Refining a nanobody against the phosphocarrier protein HPr

The target was the phosphocarrier protein HPr from Paenibacillus: MEREVRVNHAEGLHARPAADIMKLAGQYQSRLSVVHGGKSANAKSMVSLLRLGVQQGQSVVVRAEGPDEEEALTALADFLEDAARSL

The starting nanobody, numbered sequentially along its chain, was: DVQLVESGGGLVQAGGSLGLSCAASGTISKIFLAGWYRQAPGKQREMVATSSSSGGTNYADSAKGRFTISRDNAKNTVYLQMNSLKPEDTAVYYCNYLILQPDGSLDDYWGQGTQVTVSS

Here is the predicted structure of the unmutated complex.
């Protein structure tokens, strides 16, 4: 399954947010990927995420496939939208 | 620095129940994702249950219908109620917190684990 989300972190998907995505994605069995500009990155790989070059305010597509895909997709989408500032 | 402390493990007969708890030392922000994991001898660590700050829960197939994850955010404590225990549930159980900080970062913490042994 997949969902389009806006990246609201001030650093976009640079070092700190990318490392946090990897930590979060590692908690799920599903394959998680982030798609931007025709490129797909494994969310469990910091190097792949950094190569996307996503800036604050840009949109990405998050994809999840696996036994916990709904929970994984929701968690990653919430983090990318900076759920802490929304709560 | 934050330390997670599990409690509630022990020896129980098959069909019995145990309640695990995980408490964080010190002041922490928001638990974005909490989870219980287990590792039996010679096996890889596997997810048992997770609870997100949005209220979503996720269970391994082996835990569905028998285990319940819950949380008390005021106490920064996460629980795992384990019912209808089987010998194959024997493992070291670990809690894990992903803490969402005010600056938007996630900090990862693991407990040292608590042994659960289910006798036949």
């Amino acid at each position: 399954m997949e969902r389009e989300v806006r990246v609201n972190h001030a650093e976009g998907l640079h070092a700190r947010p990318a490392a946090d995505i990897m930590k979060l994605a590692g908690q799920y069995q599903s394959r998680l990927s982030v798609v931007h500009g025709g490129k797909s990155a494994n969310a469990k790989s910091m190097v792949s995420l950094l190569r996307l070059g996503v800036q604050q305010g840009q949109s990405v597509v998050v994809r999840a496939e696996g036994p916990d895909e709904e929970e994984a997709l929701t968690a990653l989408a919430d983090f990318l939208e900076d759920a802490a500032r929304s709560l | 620095d934050v330390q997670l402390v599990e409690s509630g493990g022990g020896l129980v007969q098959a069909g019995g129940s145990l309640g695990l708890s995980c408490a964080a030392s010190g002041t922490i922000s928001k638990i974005f994702l909490a989870g219980w994991y287990r590792q039996a001898p010679g096996k890889q660590r596997e997810m048992v249950a997770t609870s997100s700050s949005s209220g979503g829960t996720n269970y391994a197939d082996s835990a569905k219908g028998r285990f319940t994850i819950s949380r008390d955010n005021a106490k920064n404590t996460v629980y795992l109620q384990m019912n209808s225990l089987k010998p194959e549930d024997t493992a070291v159980y670990y809690c894990n917190y992903l803490i969402l900080q005010p600056d938007g970062s996630l900090d990862d913490y693991w407990g040292q684990g608590t042994q659960v042994t289910v006798s036949s």

Every structure here, and every gain, loss or lack of effect, was estimated by computation rather than measured.

The first variant combined F32Y, S105A and L106W, and the modelled interaction became much weaker. In the starting design, Phe32 in CDR1 lay against the target's Leu24 and Phe79. In CDR3, Leu106 packed against target Asp20 and Phe79 and hydrogen-bonded through its backbone to Asp20 and Lys23, while Ser105 only grazed the surface. The larger side chains may have crowded this site, but no reliable pose emerged to confirm it.

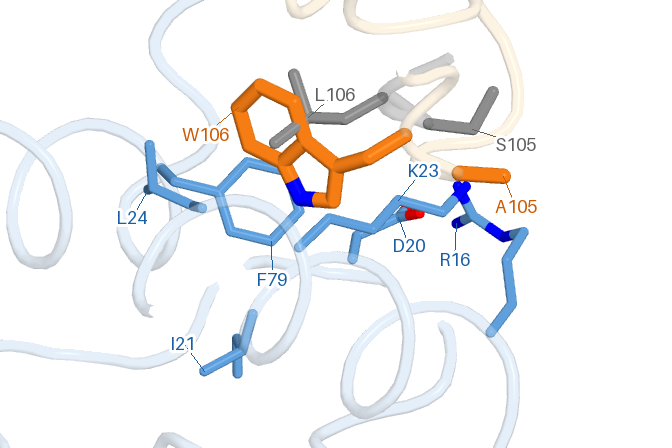
L106W and S105A are laid onto the earlier pose near target Arg16, Asp20 and Phe79, with old side chains gray, new ones orange and target residues blue. Dashes in these pictures mark polar contacts in a single prediction; the text counts only contacts that most of the models share.

With L100F, Q101L and L106I, all in CDR3, the modelled interaction was also much weaker, and the binder's position became uncertain. Both leucines had touched the target's Phe79, whereas Gln101 had no lasting contact. Since the replacements were all hydrophobic, shape may have mattered as much as hydrophobicity.

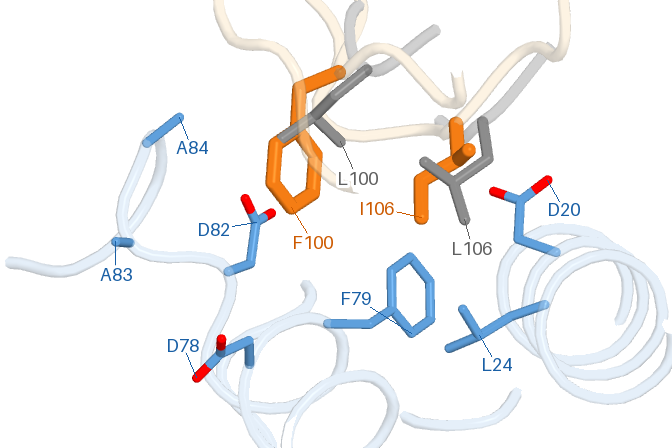
L106I and L100F are shown with target Asp20, Leu24 and Phe79.

F32W, L33V and L98N together weakened the modelled interaction severely. Binder Phe32 and Leu98 had shared the target's Leu24, and Leu33 had rested on target Gln27 and Tyr28. A larger ring, a shorter branch and a polar amide could each have disturbed this packing; the unsettled pose could not distinguish among them.

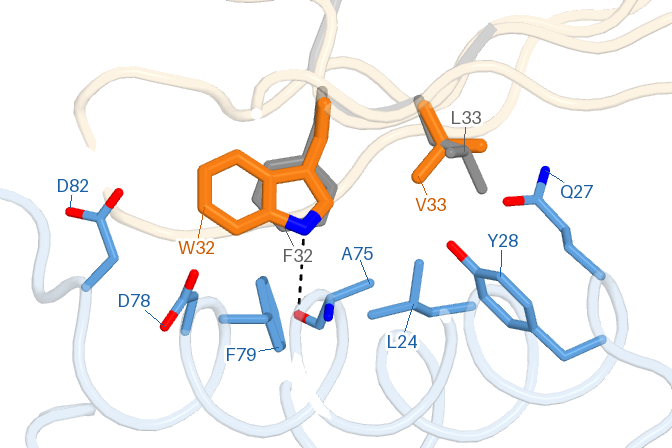
F32W and L33V are shown with target Leu24, Gln27, Tyr28 and Phe79.

Introducing F32Y, L100Y and L106F gave a far weaker modelled interaction. All three original side chains had gathered around the target's Phe79. Aromatic rings often pair well, but here their extra bulk may have been hard to accommodate, and no dependable arrangement was found.

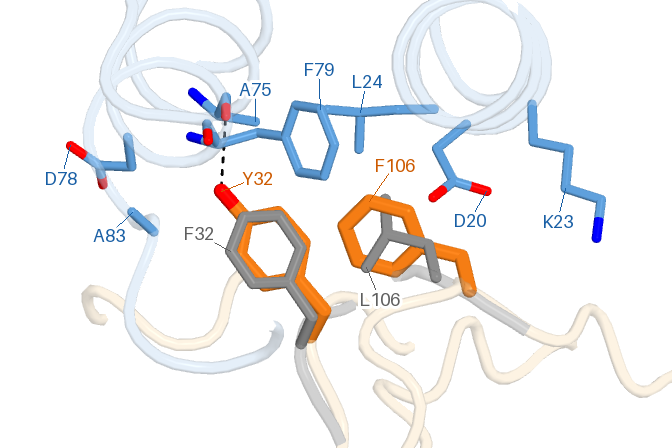
F32Y and L106F are shown with target Asp20, Leu24 and Phe79.

Next came N96T, S105I and L106Y, which left the modelled interaction much weaker and the pose unresolved. Asn96 in CDR3 had hydrogen-bonded to the target's Gln27, a reach that the shorter threonine might not match. The variant also gave up Leu106 again, so the cause remained ambiguous.

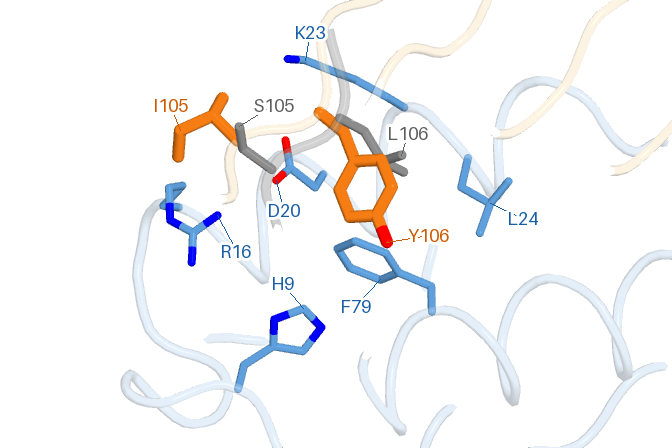
L106Y and S105I are laid onto the earlier pose beside target Arg16, Asp20 and Phe79.

For S29P and A34V in CDR1, with N58Y in CDR2, the modelled interaction was weaker. Only Asn58 had made steady contact, against the target's Asp68 and Glu71. Proline restricts the backbone and valine needs more room than alanine, so an indirect effect on the loop was possible, but no trustworthy pose was available to explain the loss.

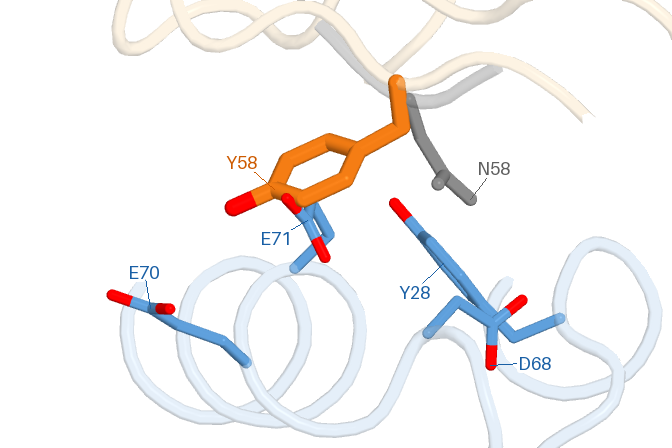
N58Y is laid onto the earlier pose near target Tyr28, Asp68 and Glu71.

The combination L33T, S53Y and L106V made the modelled interaction far weaker, with no clear placement of the binder. It shortened both the leucine on target Gln27 and Tyr28 and the leucine on target Asp20 and Phe79. It also put a large ring at CDR2 position 53, previously without a steady contact. No single change could be blamed.

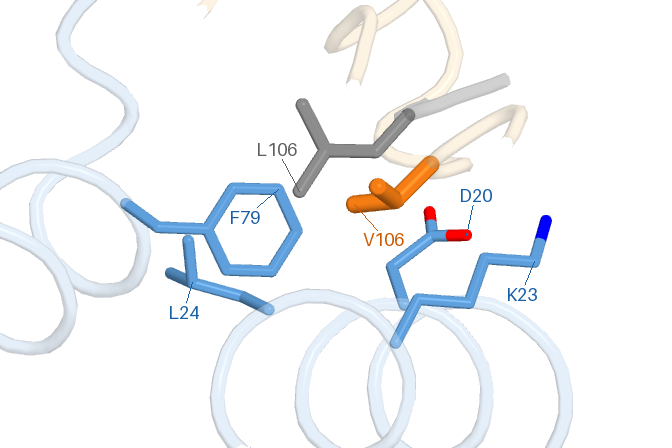
L106V is laid onto the earlier pose beside target Asp20, Leu24 and Phe79.

A variant carrying F32Y, L33M and D108Q had a weaker modelled interaction and an uncertain pose. Besides altering the CDR1 side chains over target Leu24, Gln27 and Phe79, it neutralized Asp108 in CDR3, which had brushed the target's Lys23. Some electrostatic attraction may have been lost. The starting design remained the incumbent.

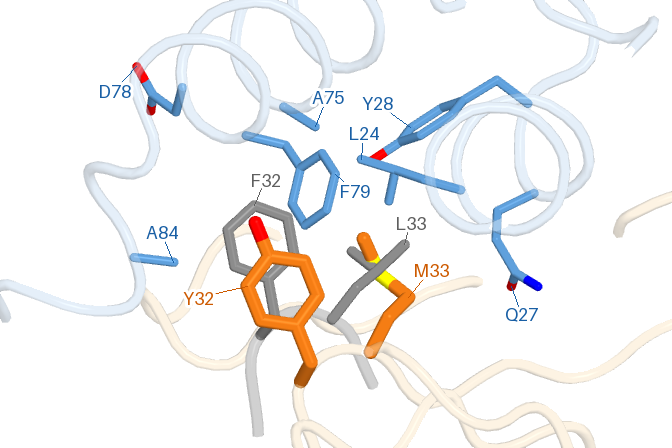
F32Y and L33M are shown with target Leu24, Gln27, Tyr28 and Phe79.

With S54H, S105Y and D108E, the modelled interaction grew stronger. Each original residue had only skimmed the target, and each longer replacement reached it. His54 in CDR2 packed against and hydrogen-bonded to target Asp78. Tyr105 spread over target His9, His14, Arg16 and Pro17, with a hydrogen bond to His14, and Glu108 lay against target Lys23.

The binder's backbone also gained hydrogen bonds from Gly104 to target His9 and from Leu106 to target Arg16, while losing the one to Lys23. Tyrosine's flat ring plausibly suited the histidine, arginine and proline surface, although its contribution was not isolated. This variant became the incumbent.

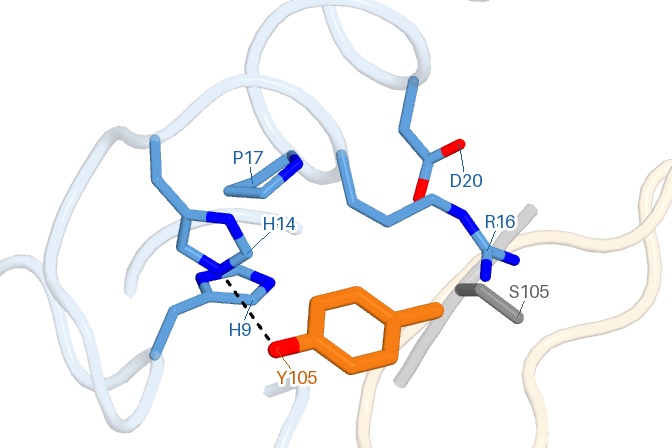
S105Y is shown with target His9, His14, Arg16 and Pro17.

Placing lysines through H54K, G104K and Y105K weakened the modelled interaction relative to the new incumbent. Binder Lys54 and Lys104 formed salt bridges with target Asp78 and Asp82, respectively. Lys105, however, kept only the contact with target Arg16, bringing like charges together, and binder Leu98 and Glu108 lost their packing on target Lys23. The exposed salt bridges apparently did not repay these costs.

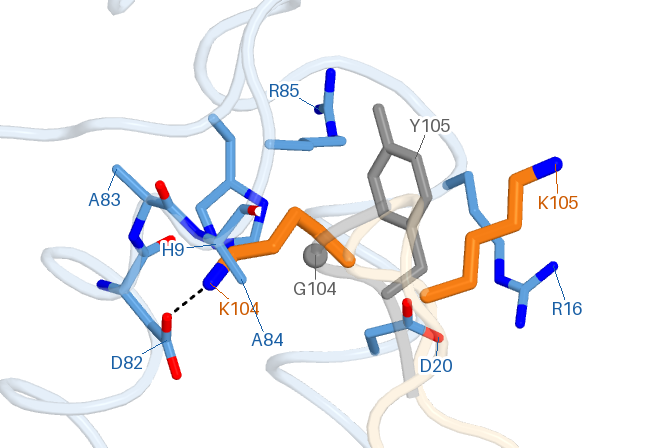
G104K and Y105K are shown with target His9, Arg16, Asp82 and Arg85.

F32Y, Y105S and E108D produced a much weaker modelled interaction, without a credible pose. The last two changes restored the starting residues, removing the ring on target Arg16 and Pro17 and shortening the reach toward target Lys23. The first added a hydroxyl to a ring nestled against target Leu24, Ala75 and Phe79, where it may have lacked a polar partner.

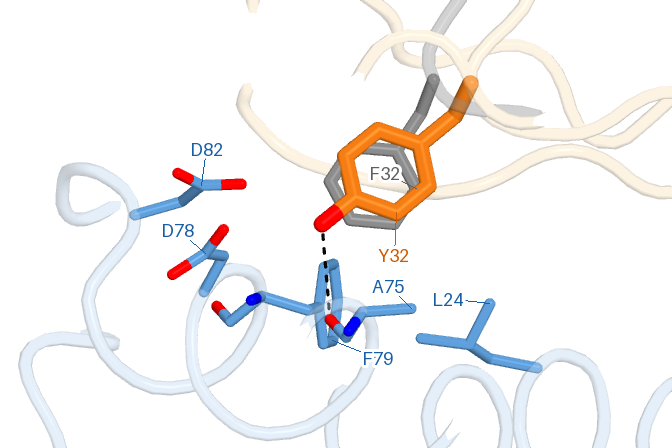
F32Y is shown with target Leu24, Ala75 and Phe79.

The modelled interaction under F32P, L100D and E108D was again far weaker. Proline removed the ring from the same hydrophobic patch, and aspartate replaced a leucine that had touched target Phe79 and Ala83. Burying a carboxylate on such a surface is usually costly, though the pose was too uncertain to show whether this happened.

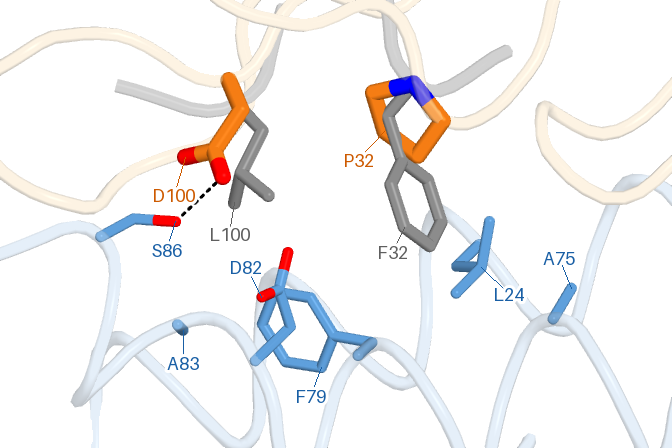
L100D and F32P are shown with target Leu24, Phe79, Asp82 and Ala83.

Combining L33T, T50H and H54S made the modelled interaction much stronger. Thr33 hydrogen-bonded to the target's Gln27, where leucine had only packed. In CDR2, Thr50 had scarcely reached Gln27, but His50 hydrogen-bonded to it and lay against both Gln27 and Tyr28. Ser54 gave up the histidine's bond to target Asp78 and touched Thr74 instead.

The unchanged binder Ser52 now hydrogen-bonded to target Tyr28 and the backbone of Glu71, while bonds from framework Tyr37 to target Gln27 and from Asn58 to target Asp68 disappeared. This suggested that CDR2 had settled into a better polar fit. L33T had earlier appeared in a much weaker variant, showing how a combination can obscure its parts. This design became the incumbent.

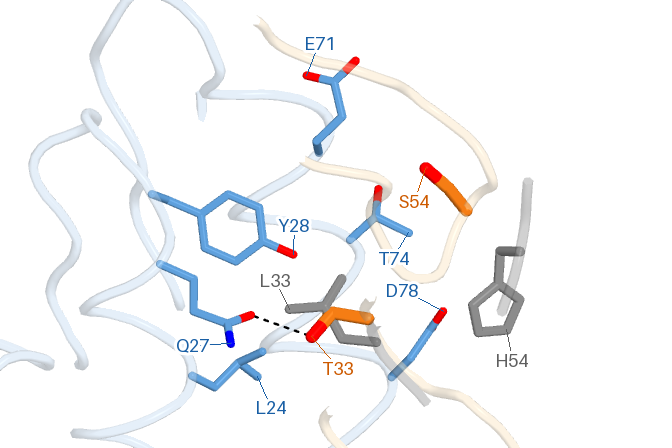
L33T and H54S are shown with target Gln27, Tyr28, Thr74 and Asp78.

After G56E, Y105N and E108Q, the modelled interaction was much weaker than the incumbent's, and the pose was ill defined. Gly56 in CDR2 had lain just beside the target's Glu71, so glutamate risked repulsion. The other changes removed the ring on target His9, Arg16 and Pro17 and the negative charge beside target Lys23.

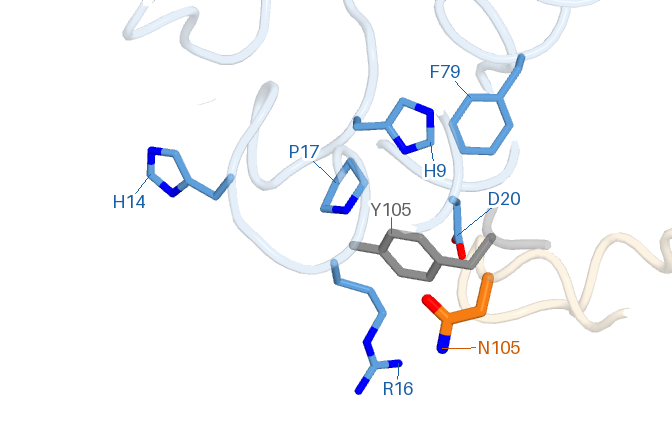
Y105N is shown with target His9, Arg16 and Pro17.

A34V, N58Y and Y105S also weakened the modelled interaction greatly. Val34, like the alanine, made no steady contact. Tyr58 packed on target Asp68 and Glu71, but binder Ser52 lost its hold on target Tyr28 and Glu71, and Ser105 retained only target Arg16. New links, including a salt bridge from binder Asp103 to Arg16, seemingly could not compensate.

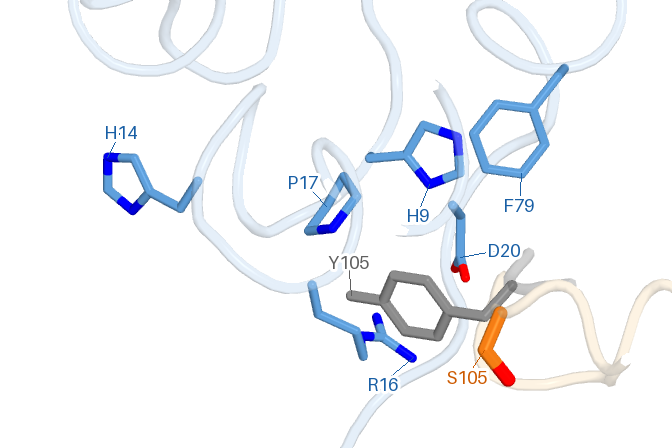
Y105S is shown with target His9, His14, Arg16 and Pro17.

The changes F32L, T33D and S53Q led to a far weaker modelled interaction and no convincing pose. Leucine offered less surface than the Phe32 ring, which now spanned target Leu24, Ala75, Asp78 and Phe79. Aspartate put a charge where Thr33 had bonded to target Gln27, and glutamine may have been too long for the place Ser53 occupied against target Ala75.

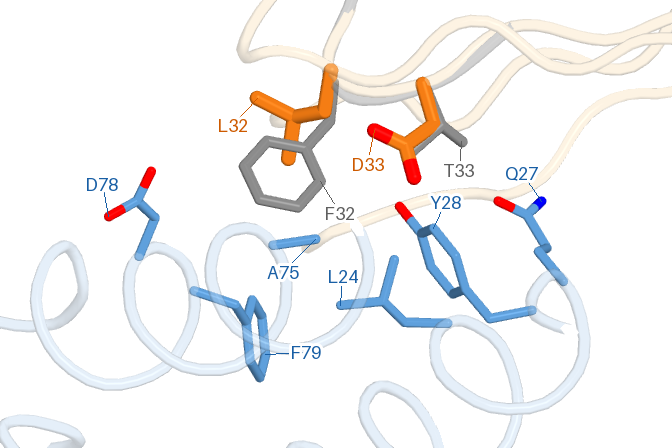
F32L and T33D are laid onto the earlier pose near target Leu24, Gln27 and Phe79.

When T33Y, S52Y and S53I were introduced, the modelled interaction became much weaker. The original small hydroxyl side chains had fitted against target Gln27, Tyr28, Glu71 and Ala75. Bulky replacements probably prevented so close an approach, although the binder could not be placed reliably.

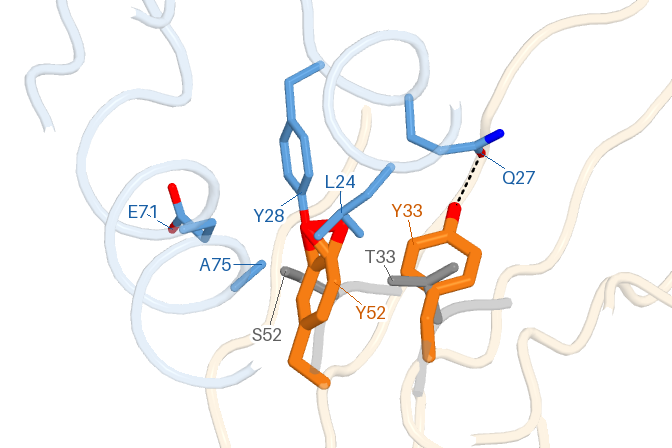
S52Y and T33Y are shown with target Gln27, Tyr28 and Glu71.

S52R, G56L and L98F gave a much weaker modelled interaction. Arg52 formed a salt bridge with target Asp78 but abandoned the serine's bonds to Tyr28 and Glu71. Leu56 packed on target Glu71 and Thr74, and Phe98 kept the leucine's partners. Meanwhile, binder His50 lost its bond to target Gln27, and Ser53 left target Ala75. The added bulk appeared to displace CDR2.

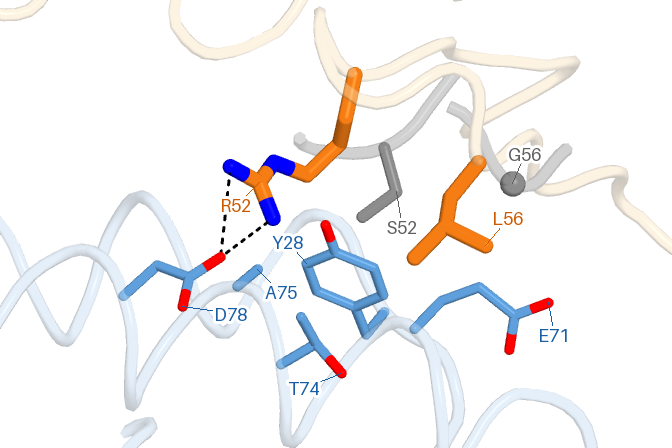
S52R and G56L are shown with target Tyr28, Glu71, Thr74 and Asp78.

The best design overall was therefore the incumbent established by L33T, T50H and H54S. It differed from the start by L33T, T50H, S105Y and D108E, position 54 having returned to serine. Its modelled interaction was much stronger than the starting one, and its interface was predicted with confidence.

Its sequence was: DVQLVESGGGLVQAGGSLGLSCAASGTISKIFTAGWYRQAPGKQREMVAHSSSSGGTNYADSAKGRFTISRDNAKNTVYLQMNSLKPEDTAVYYCNYLILQPDGYLDEYWGQGTQVTVSS

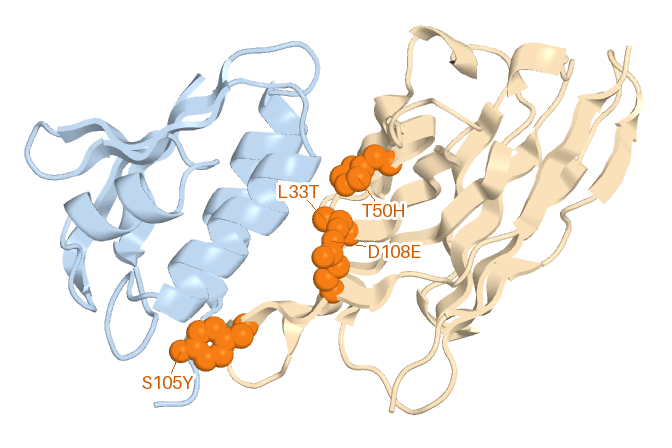
The final complex is shown with the target pale blue, the binder pale orange and side chains that differ from the start as orange spheres.

Taken together, the predictions favored a hydrophobic center with closely fitted polar contacts beside it. Binder Phe32, Leu98 and Leu106 covered the patch around target Leu24 and Phe79, and every variant replacing one of them had a weaker modelled interaction. Target Gln27 was served by hydrogen bonds from Thr33, His50 and Asn96. Small serines at binder positions 52 to 54 suited the surface formed by target Tyr28, Glu71, Thr74 and Ala75. In CDR3, the predictions favored Tyr105 over target His9, Arg16 and Pro17, backbone hydrogen bonds from Gly104 and Leu106, and acidic Asp107 and Glu108 facing target Arg16 and Lys23, respectively.

They disfavored reshaping the hydrophobic center, adding bulk at binder positions 52, 53 and 56, placing positive charge beside target Arg16, and trading fitted contacts for salt bridges to target Asp78 or Asp82. Because every variant carried several changes, these preferences were inferred from combinations, and none was established for a single residue.